Side chains at the interface of a minibinder and an ACT domain protein

Our target was an ACT domain-containing protein from Verrucomicrobiota, or possibly a single domain of it. The site was a stretch of beta sheet with exposed hydrophobic side chains, bordered by charged loops and a helix.

Here is the target sequence: MNTVKLAAVFGENKPGHLARLTAALADAKANIRWITIATSEKIGVIKILVDKHEPACHALREHGFTVSQLEVLAVDVPDRPGGLHAVAEVLSKHGINLENASGFVTSTHRRAVLLFETKDPETAAHVLKKSGLHLFSQEEILTI

We started from this three-helix, 64-residue minibinder: MKSLRELFEDLKEEAKKNPGYFTPEFFDILEYAIKAAKDQGNEDEEALLREMYRLLKEEVKKRQ

On the target, F10, I43 and V45 lay in the sheet, along with a strand from T66 to L70. E41 and K42 sat in a loop, and R61 on the helix. However plausible they sound, the structures and binding effects I describe were all computed, not measured.

We began with L7→R and L11→F in the binder's first helix. The starting design could not be placed reliably on the target, so none of its residues had contacts I could name. The pair was likely a setback. The variant had no dependable placement either, leaving the cause open.

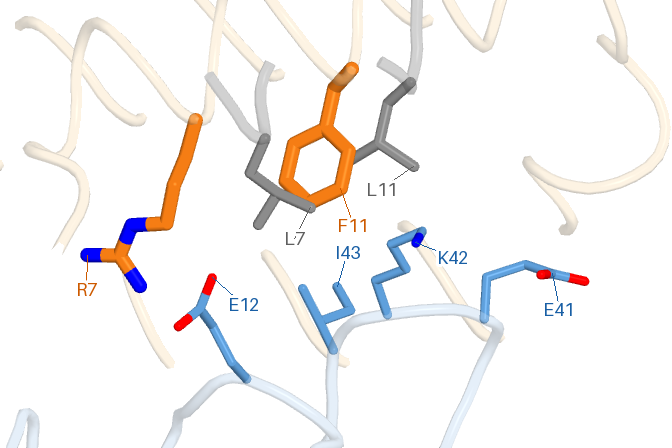
Binder substitutions L7→R and L11→F appear with target E12, E41, K42 and I43, with old side chains in gray, new ones in orange and target residues in blue. The close-ups each come from a single predicted structure, whose polar contacts are dashed; the description keeps to bonds found in a majority of the models.

Back on the starting design, F26→Y and D39→L altered helix 2. When introduced, they impaired predicted binding. One added a hydroxyl and the other removed a charge, but no trustworthy interface emerged to show which mattered.

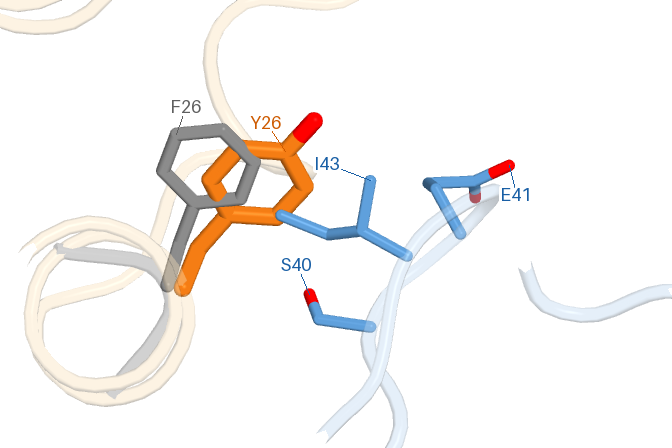
Binder F26→Y is shown with target S40, E41 and I43.

Next, A33→L and A36→N replaced two alanines about a turn apart on helix 2. This variant's affinity probably sank below the starting design's. Its position remained uncertain, so I can only suggest that extra bulk did not suit this face of the helix.

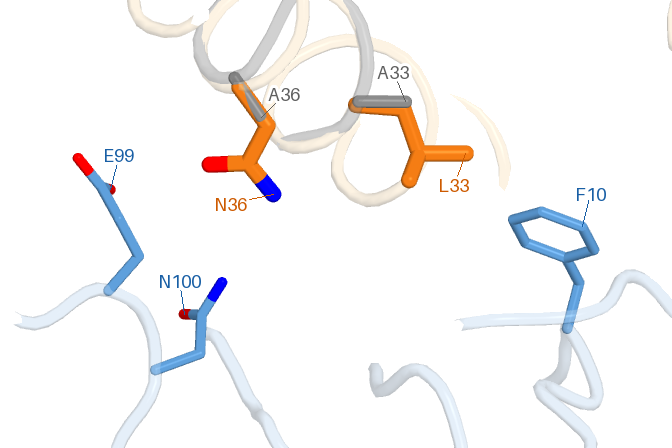
A36→N and A33→L appear with target F10, E99 and N100, with the old binder laid onto the new pose.

A36→H and Q40→E put a ring and an acid toward the end of that helix. Together they decreased the computed affinity. Again, there were no reliable contacts to explain why.

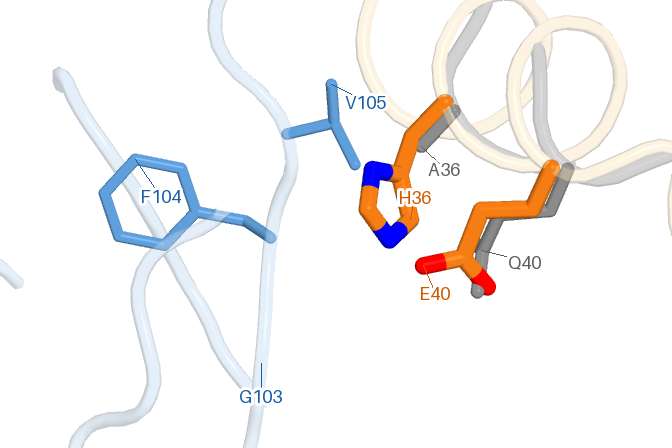
A36→H and Q40→E appear with target G103, F104 and V105, with the old binder overlaid on the new pose.

Then came L7→M in helix 1, with I29→N and L30→V in helix 2. If I had to sum up the prediction in a word, it'd be worse. The binder still found no definite site, and losing hydrophobic surface from helix 2 may have contributed.

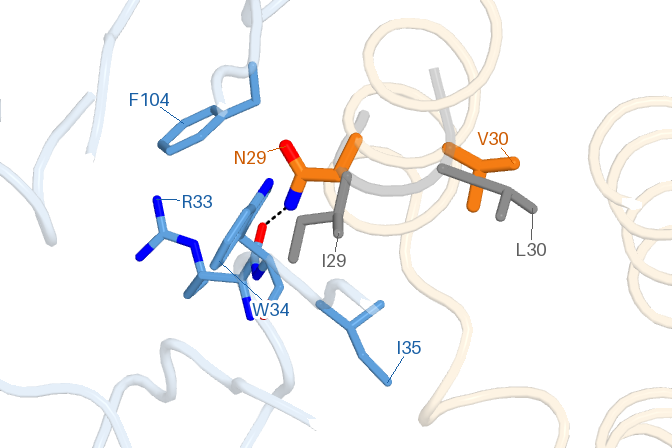
I29→N and L30→V appear with target R33, W34, I35 and F104, with the old binder superimposed on the new pose.

I29→N returned, now with A37→Q on the same helix. This was likely a step back from the starting design. The placement was too uncertain to interpret, although both substitutions traded nonpolar side chains for amides, which cost more to bury.

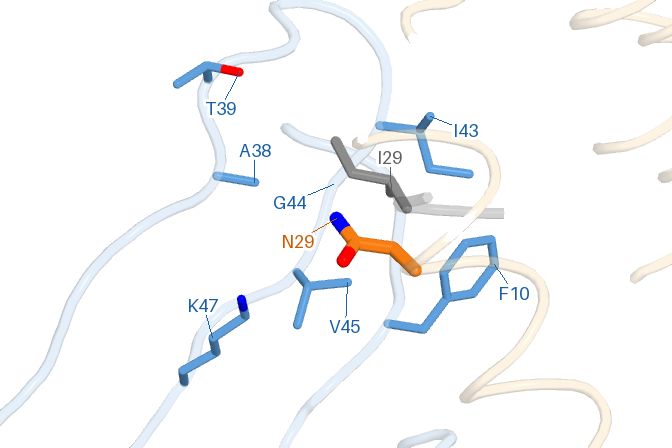
Binder I29→N is shown with target F10, A38, T39, I43, G44, V45 and K47.

D39→S and Q40→Y in helix 2 were combined with E45→L in helix 3. In this binder, they weakened modelled binding. Removing two acids and adding hydrophobic surface produced no convincing interface, and the reason stayed unclear.

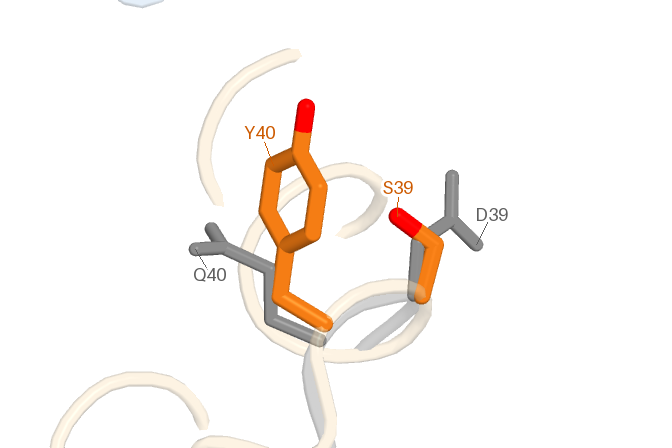
Q40→Y and D39→S appear with the old binder laid onto the new pose and no target residue near enough to draw.

Another variant carried L7→D in helix 1, plus A33→T and D39→L in helix 2. Its predicted affinity fell below the starting design's. It offered no dependable contacts, though aspartate and threonine generally favor helices less than the residues they replaced.

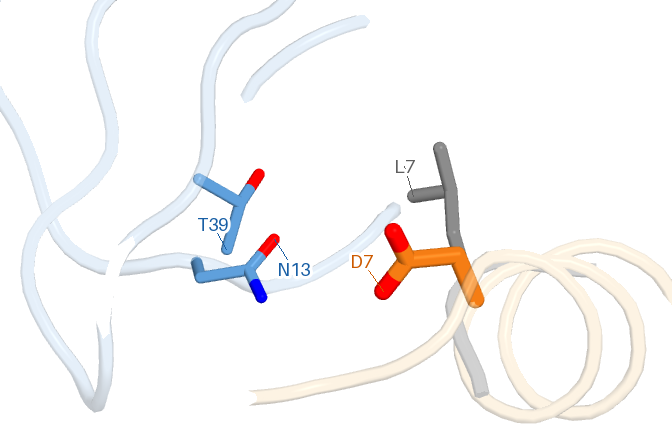
L7→D appears with target N13 and T39, with the old binder overlaid on the new pose.

I29→Q and A36→T made helix 2 more polar. The change lowered the expected affinity, so the starting design remained the best design so far. With no settled placement, I could not assign a cause.

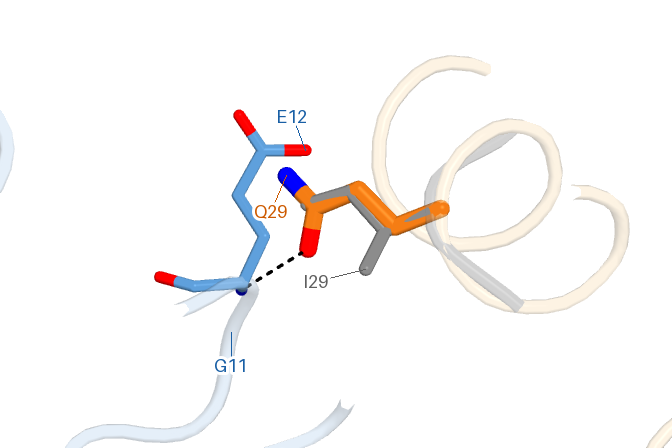
I29→Q appears with target G11 and E12, with the old binder superimposed on the new pose.

Y32→H, A33→G and A36→G shrank three helix 2 residues, none with an established partner. In a couple of words, the prediction was far better. The binder now took a defined position, with H32 resting against target A8, V45, K47 and L70. Binder G33 grazed target F10 and T66, while G36 skimmed T66, V67 and S68.

Glycine usually destabilizes a helix, but here less bulk may have let the helix lie close to the sheet. That would fit the poorer predictions whenever position 33 or 36 grew, although I could not separate the glycines from the histidine. All three were carried forward in the best design so far.

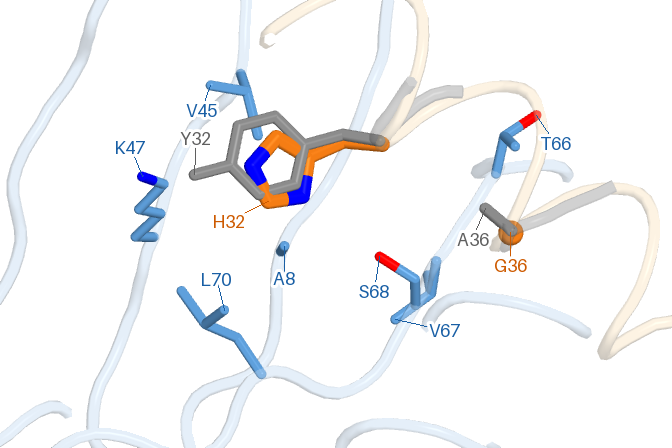
Binder Y32→H and A36→G are shown with target A8, V45, K47, T66, V67, S68 and L70.

On that background came L7→I and L11→F in helix 1. L7 had rested against target E12 and K42, and L11 against E41. The pair was likely a setback. I7 kept only E12, whereas F11 reached E41, K42 and I43. Binder F22 lost target E41, and binder K2 came near the similarly charged target K42. Those shifts may have outweighed the ring's added contacts.

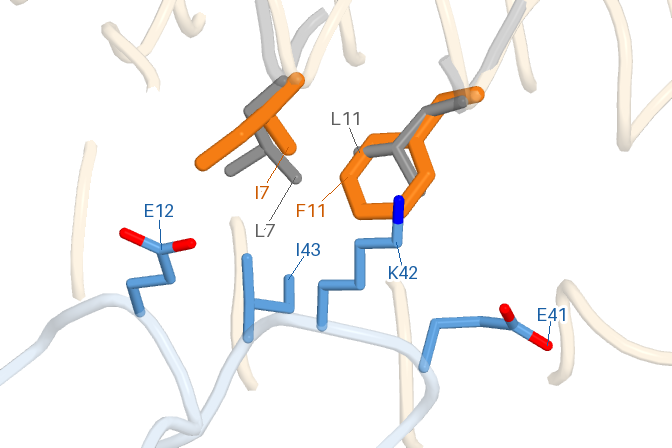
Binder L11→F and L7→I are shown with target E12, E41, K42 and I43.

The next variant combined L11→M, Y21→A and G33→N. Both L11 and the loop residue Y21 had leaned on target E41, while G33 had brushed F10 and T66. Introduced together, they severely impaired predicted binding, and the binder lost its defined position. Asparagine may have crowded the close approach at position 33, though the other substitutions could also have been responsible.

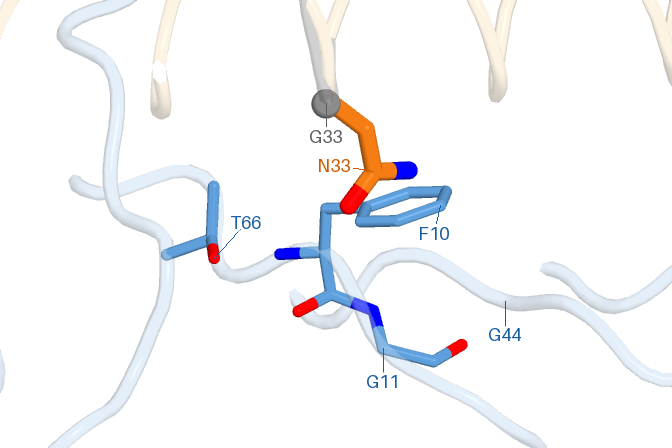
G33→N appears with target F10, G11, G44 and T66, with the variant laid onto the earlier design's pose.

E25→D and F26→W in helix 2 came with L49→I in helix 3. E25 had just reached target A38 and T39, F26 had lain against S40, E41 and I43, and L49 against F10. Affinity probably sank far below that of the best design so far.

W26 kept its predecessor's partners and added a hydrogen bond to target S40, I49 still met F10, and binder L30 gained I43. However, D25 had no lasting contact, and binder L11, E14 and F22 all lost contact with target E41. Perhaps the larger ring disturbed the fit around that loop, at a cost the new hydrogen bond could not repay.

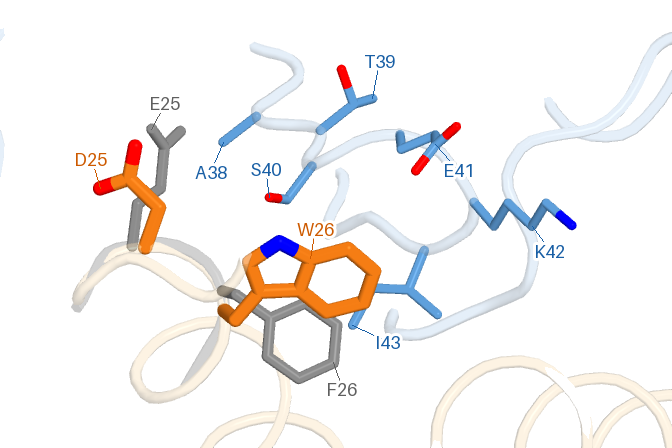
Binder F26→W and E25→D are shown with target A38 through I43.

L30→W and D39→K both lay on helix 2. L30 had pressed against target F10, and D39 had lightly touched R61, S68 and Q69. The change sharply decreased computed affinity, and no reliable placement survived. Tryptophan may have been too large beside target F10, or lysine may have been repelled by target R61.

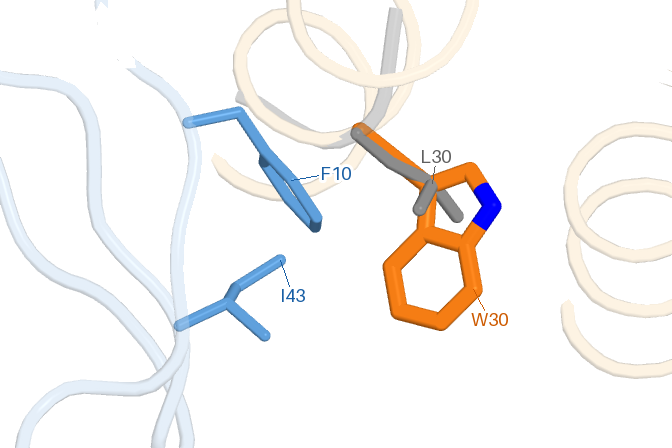
L30→W appears with target F10 and I43, with the variant overlaid on the earlier design's pose.

Then we had Y21→K and D39→E. The loop tyrosine had rested on target E41, and the aspartate had only skimmed R61, S68 and Q69. My word for this prediction would be better. K21 still lay against target E41. E39 formed a salt bridge with target R61, contacted S68 and hydrogen-bonded to the backbone of Q69, while binder H32 lost target A8.

Glutamate's extra methylene plausibly supplied the reach that aspartate lacked, though a lysine beside acidic E41 may also have helped. Both substitutions joined the best design so far.

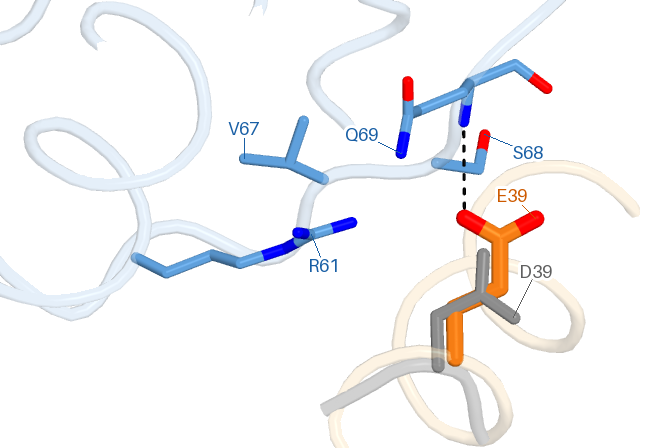
Binder D39→E is shown with target R61, V67, S68 and Q69.

E14→M in helix 1 was paired with E31→Q in helix 2. E14 had sat near target E41, acid beside acid, and E31 had no consistent partner. The pair was likely a wash, and was not kept. M14 settled against target E41 and K42, while Q31 stayed uninvolved. The contacts did not explain why removing an apparent repulsion brought no clear gain.

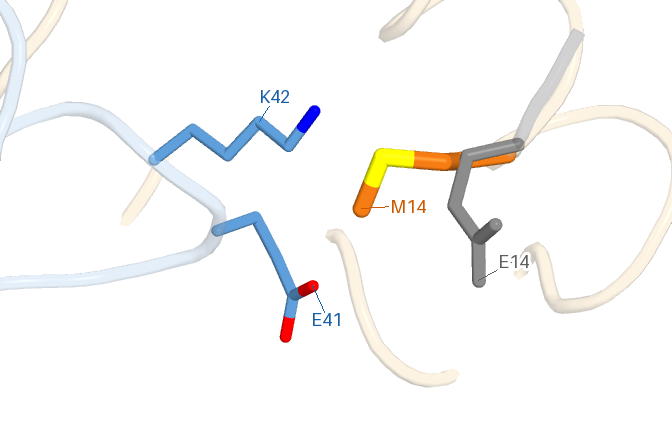
Binder E14→M is shown with target E41 and K42.

S3→E and D10→E in helix 1 came with F27→W in helix 2. S3 had hydrogen-bonded to target E12, D10 had formed a salt bridge with K42, and F27 had no regular contact. In this binder, they had little effect on predicted binding and were left behind. E3 now paired with target K14, E10 preserved the bridge to K42, and W27 remained unengaged. One exposed polar interaction may simply have replaced another.

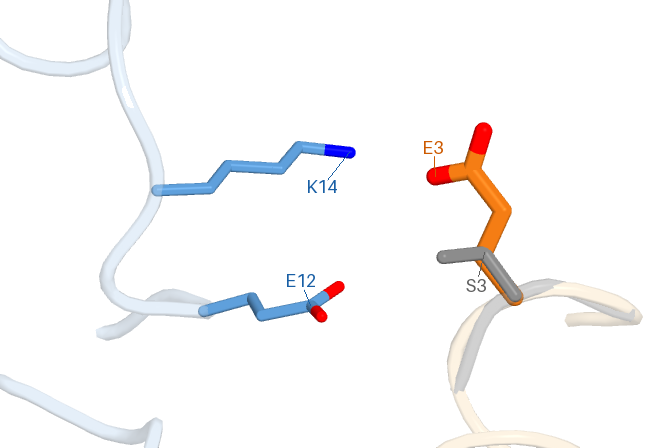
Binder S3→E is shown with target E12 and K14.

Next were L7→F and E39→Y. L7 had contacted target E12 and K42, while E39 had engaged R61, S68 and Q69. This variant's affinity probably dropped far below that of the best design so far.

F7 added target I43, and binder Q40 gained a hydrogen bond to R61, but Y39 merely rested against that arginine. Binder D10 lost its bridge to target K42, L11 lost E41, and K35 lost S68. I suspect the rings disrupted more than they added, with salt bridges lost on both sides of the site.

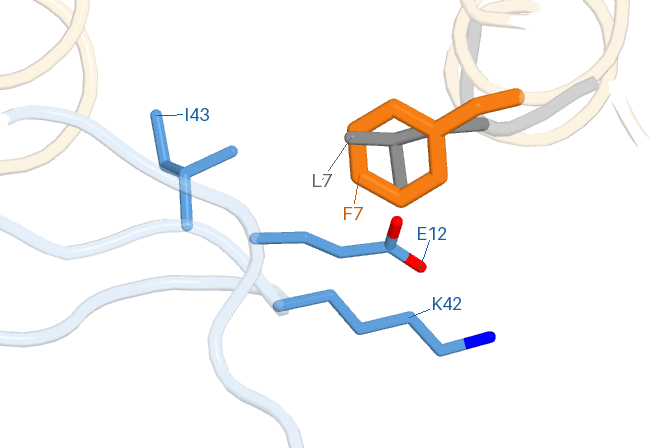
Binder L7→F is shown with target E12, K42 and I43.

K21→I in the loop was combined with K35→R and E39→D in helix 2. K21 had touched target E41. K35 and E39 had each met target S68 and the backbone of Q69, with E39 also bridging to R61. The change greatly decreased expected affinity, and the binder could no longer be placed with confidence. Aspartate at 39 had allowed a defined interface earlier, so the substitutions at 21 or 35 probably contributed.

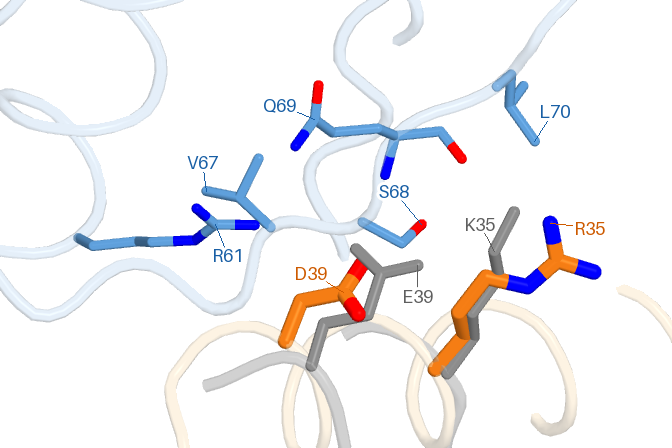
E39→D and K35→R appear with target R61 and V67 through L70, with the variant laid onto the earlier design's pose.

The best design overall carried Y21→K, Y32→H, A33→G, A36→G and D39→E. It had a confidently modelled interface and was predicted to bind far better than the starting design.

Here is its sequence: MKSLRELFEDLKEEAKKNPGKFTPEFFDILEHGIKGAKEQGNEDEEALLREMYRLLKEEVKKRQ

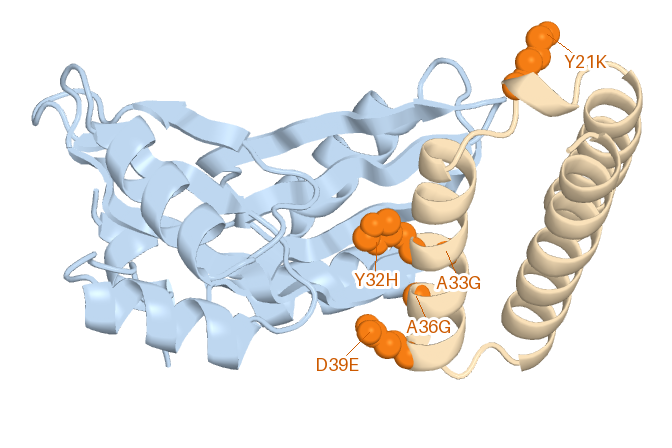
The whole final complex shows the target in pale blue and the binder in pale orange, with side chains that differ from the start as orange spheres.

So what did this target want? The predictions favored a helix lying close to the sheet, with histidine at binder position 32 and glycines at 33 and 36, a combination tested only as a set. Hydrophobic side chains lay alongside: binder I29 on target F10, I43 and V45, L30 and L49 on F10, and F26 against S40, E41 and I43.

Around that center, the predictions favored polar groups with enough reach. Binder E39 paired with target R61, while K35, E39 and Q40 hydrogen-bonded to target backbone between F65 and Q69, and E45 to T66. Across the site, binder L7, L11, K21 and F22 surrounded the target's E41 and K42 loop, with D10 supplying a salt bridge.

The predictions disfavored variants that enlarged binder positions 33 or 36, made 29 polar, removed the acid at 39, or put bulkier aromatics at 7, 11, 26 or 30. Because those substitutions always came with others, I would treat each as a caution. Overall, the models favored a close fit and well-placed charges over larger side chains that simply touched more of the target.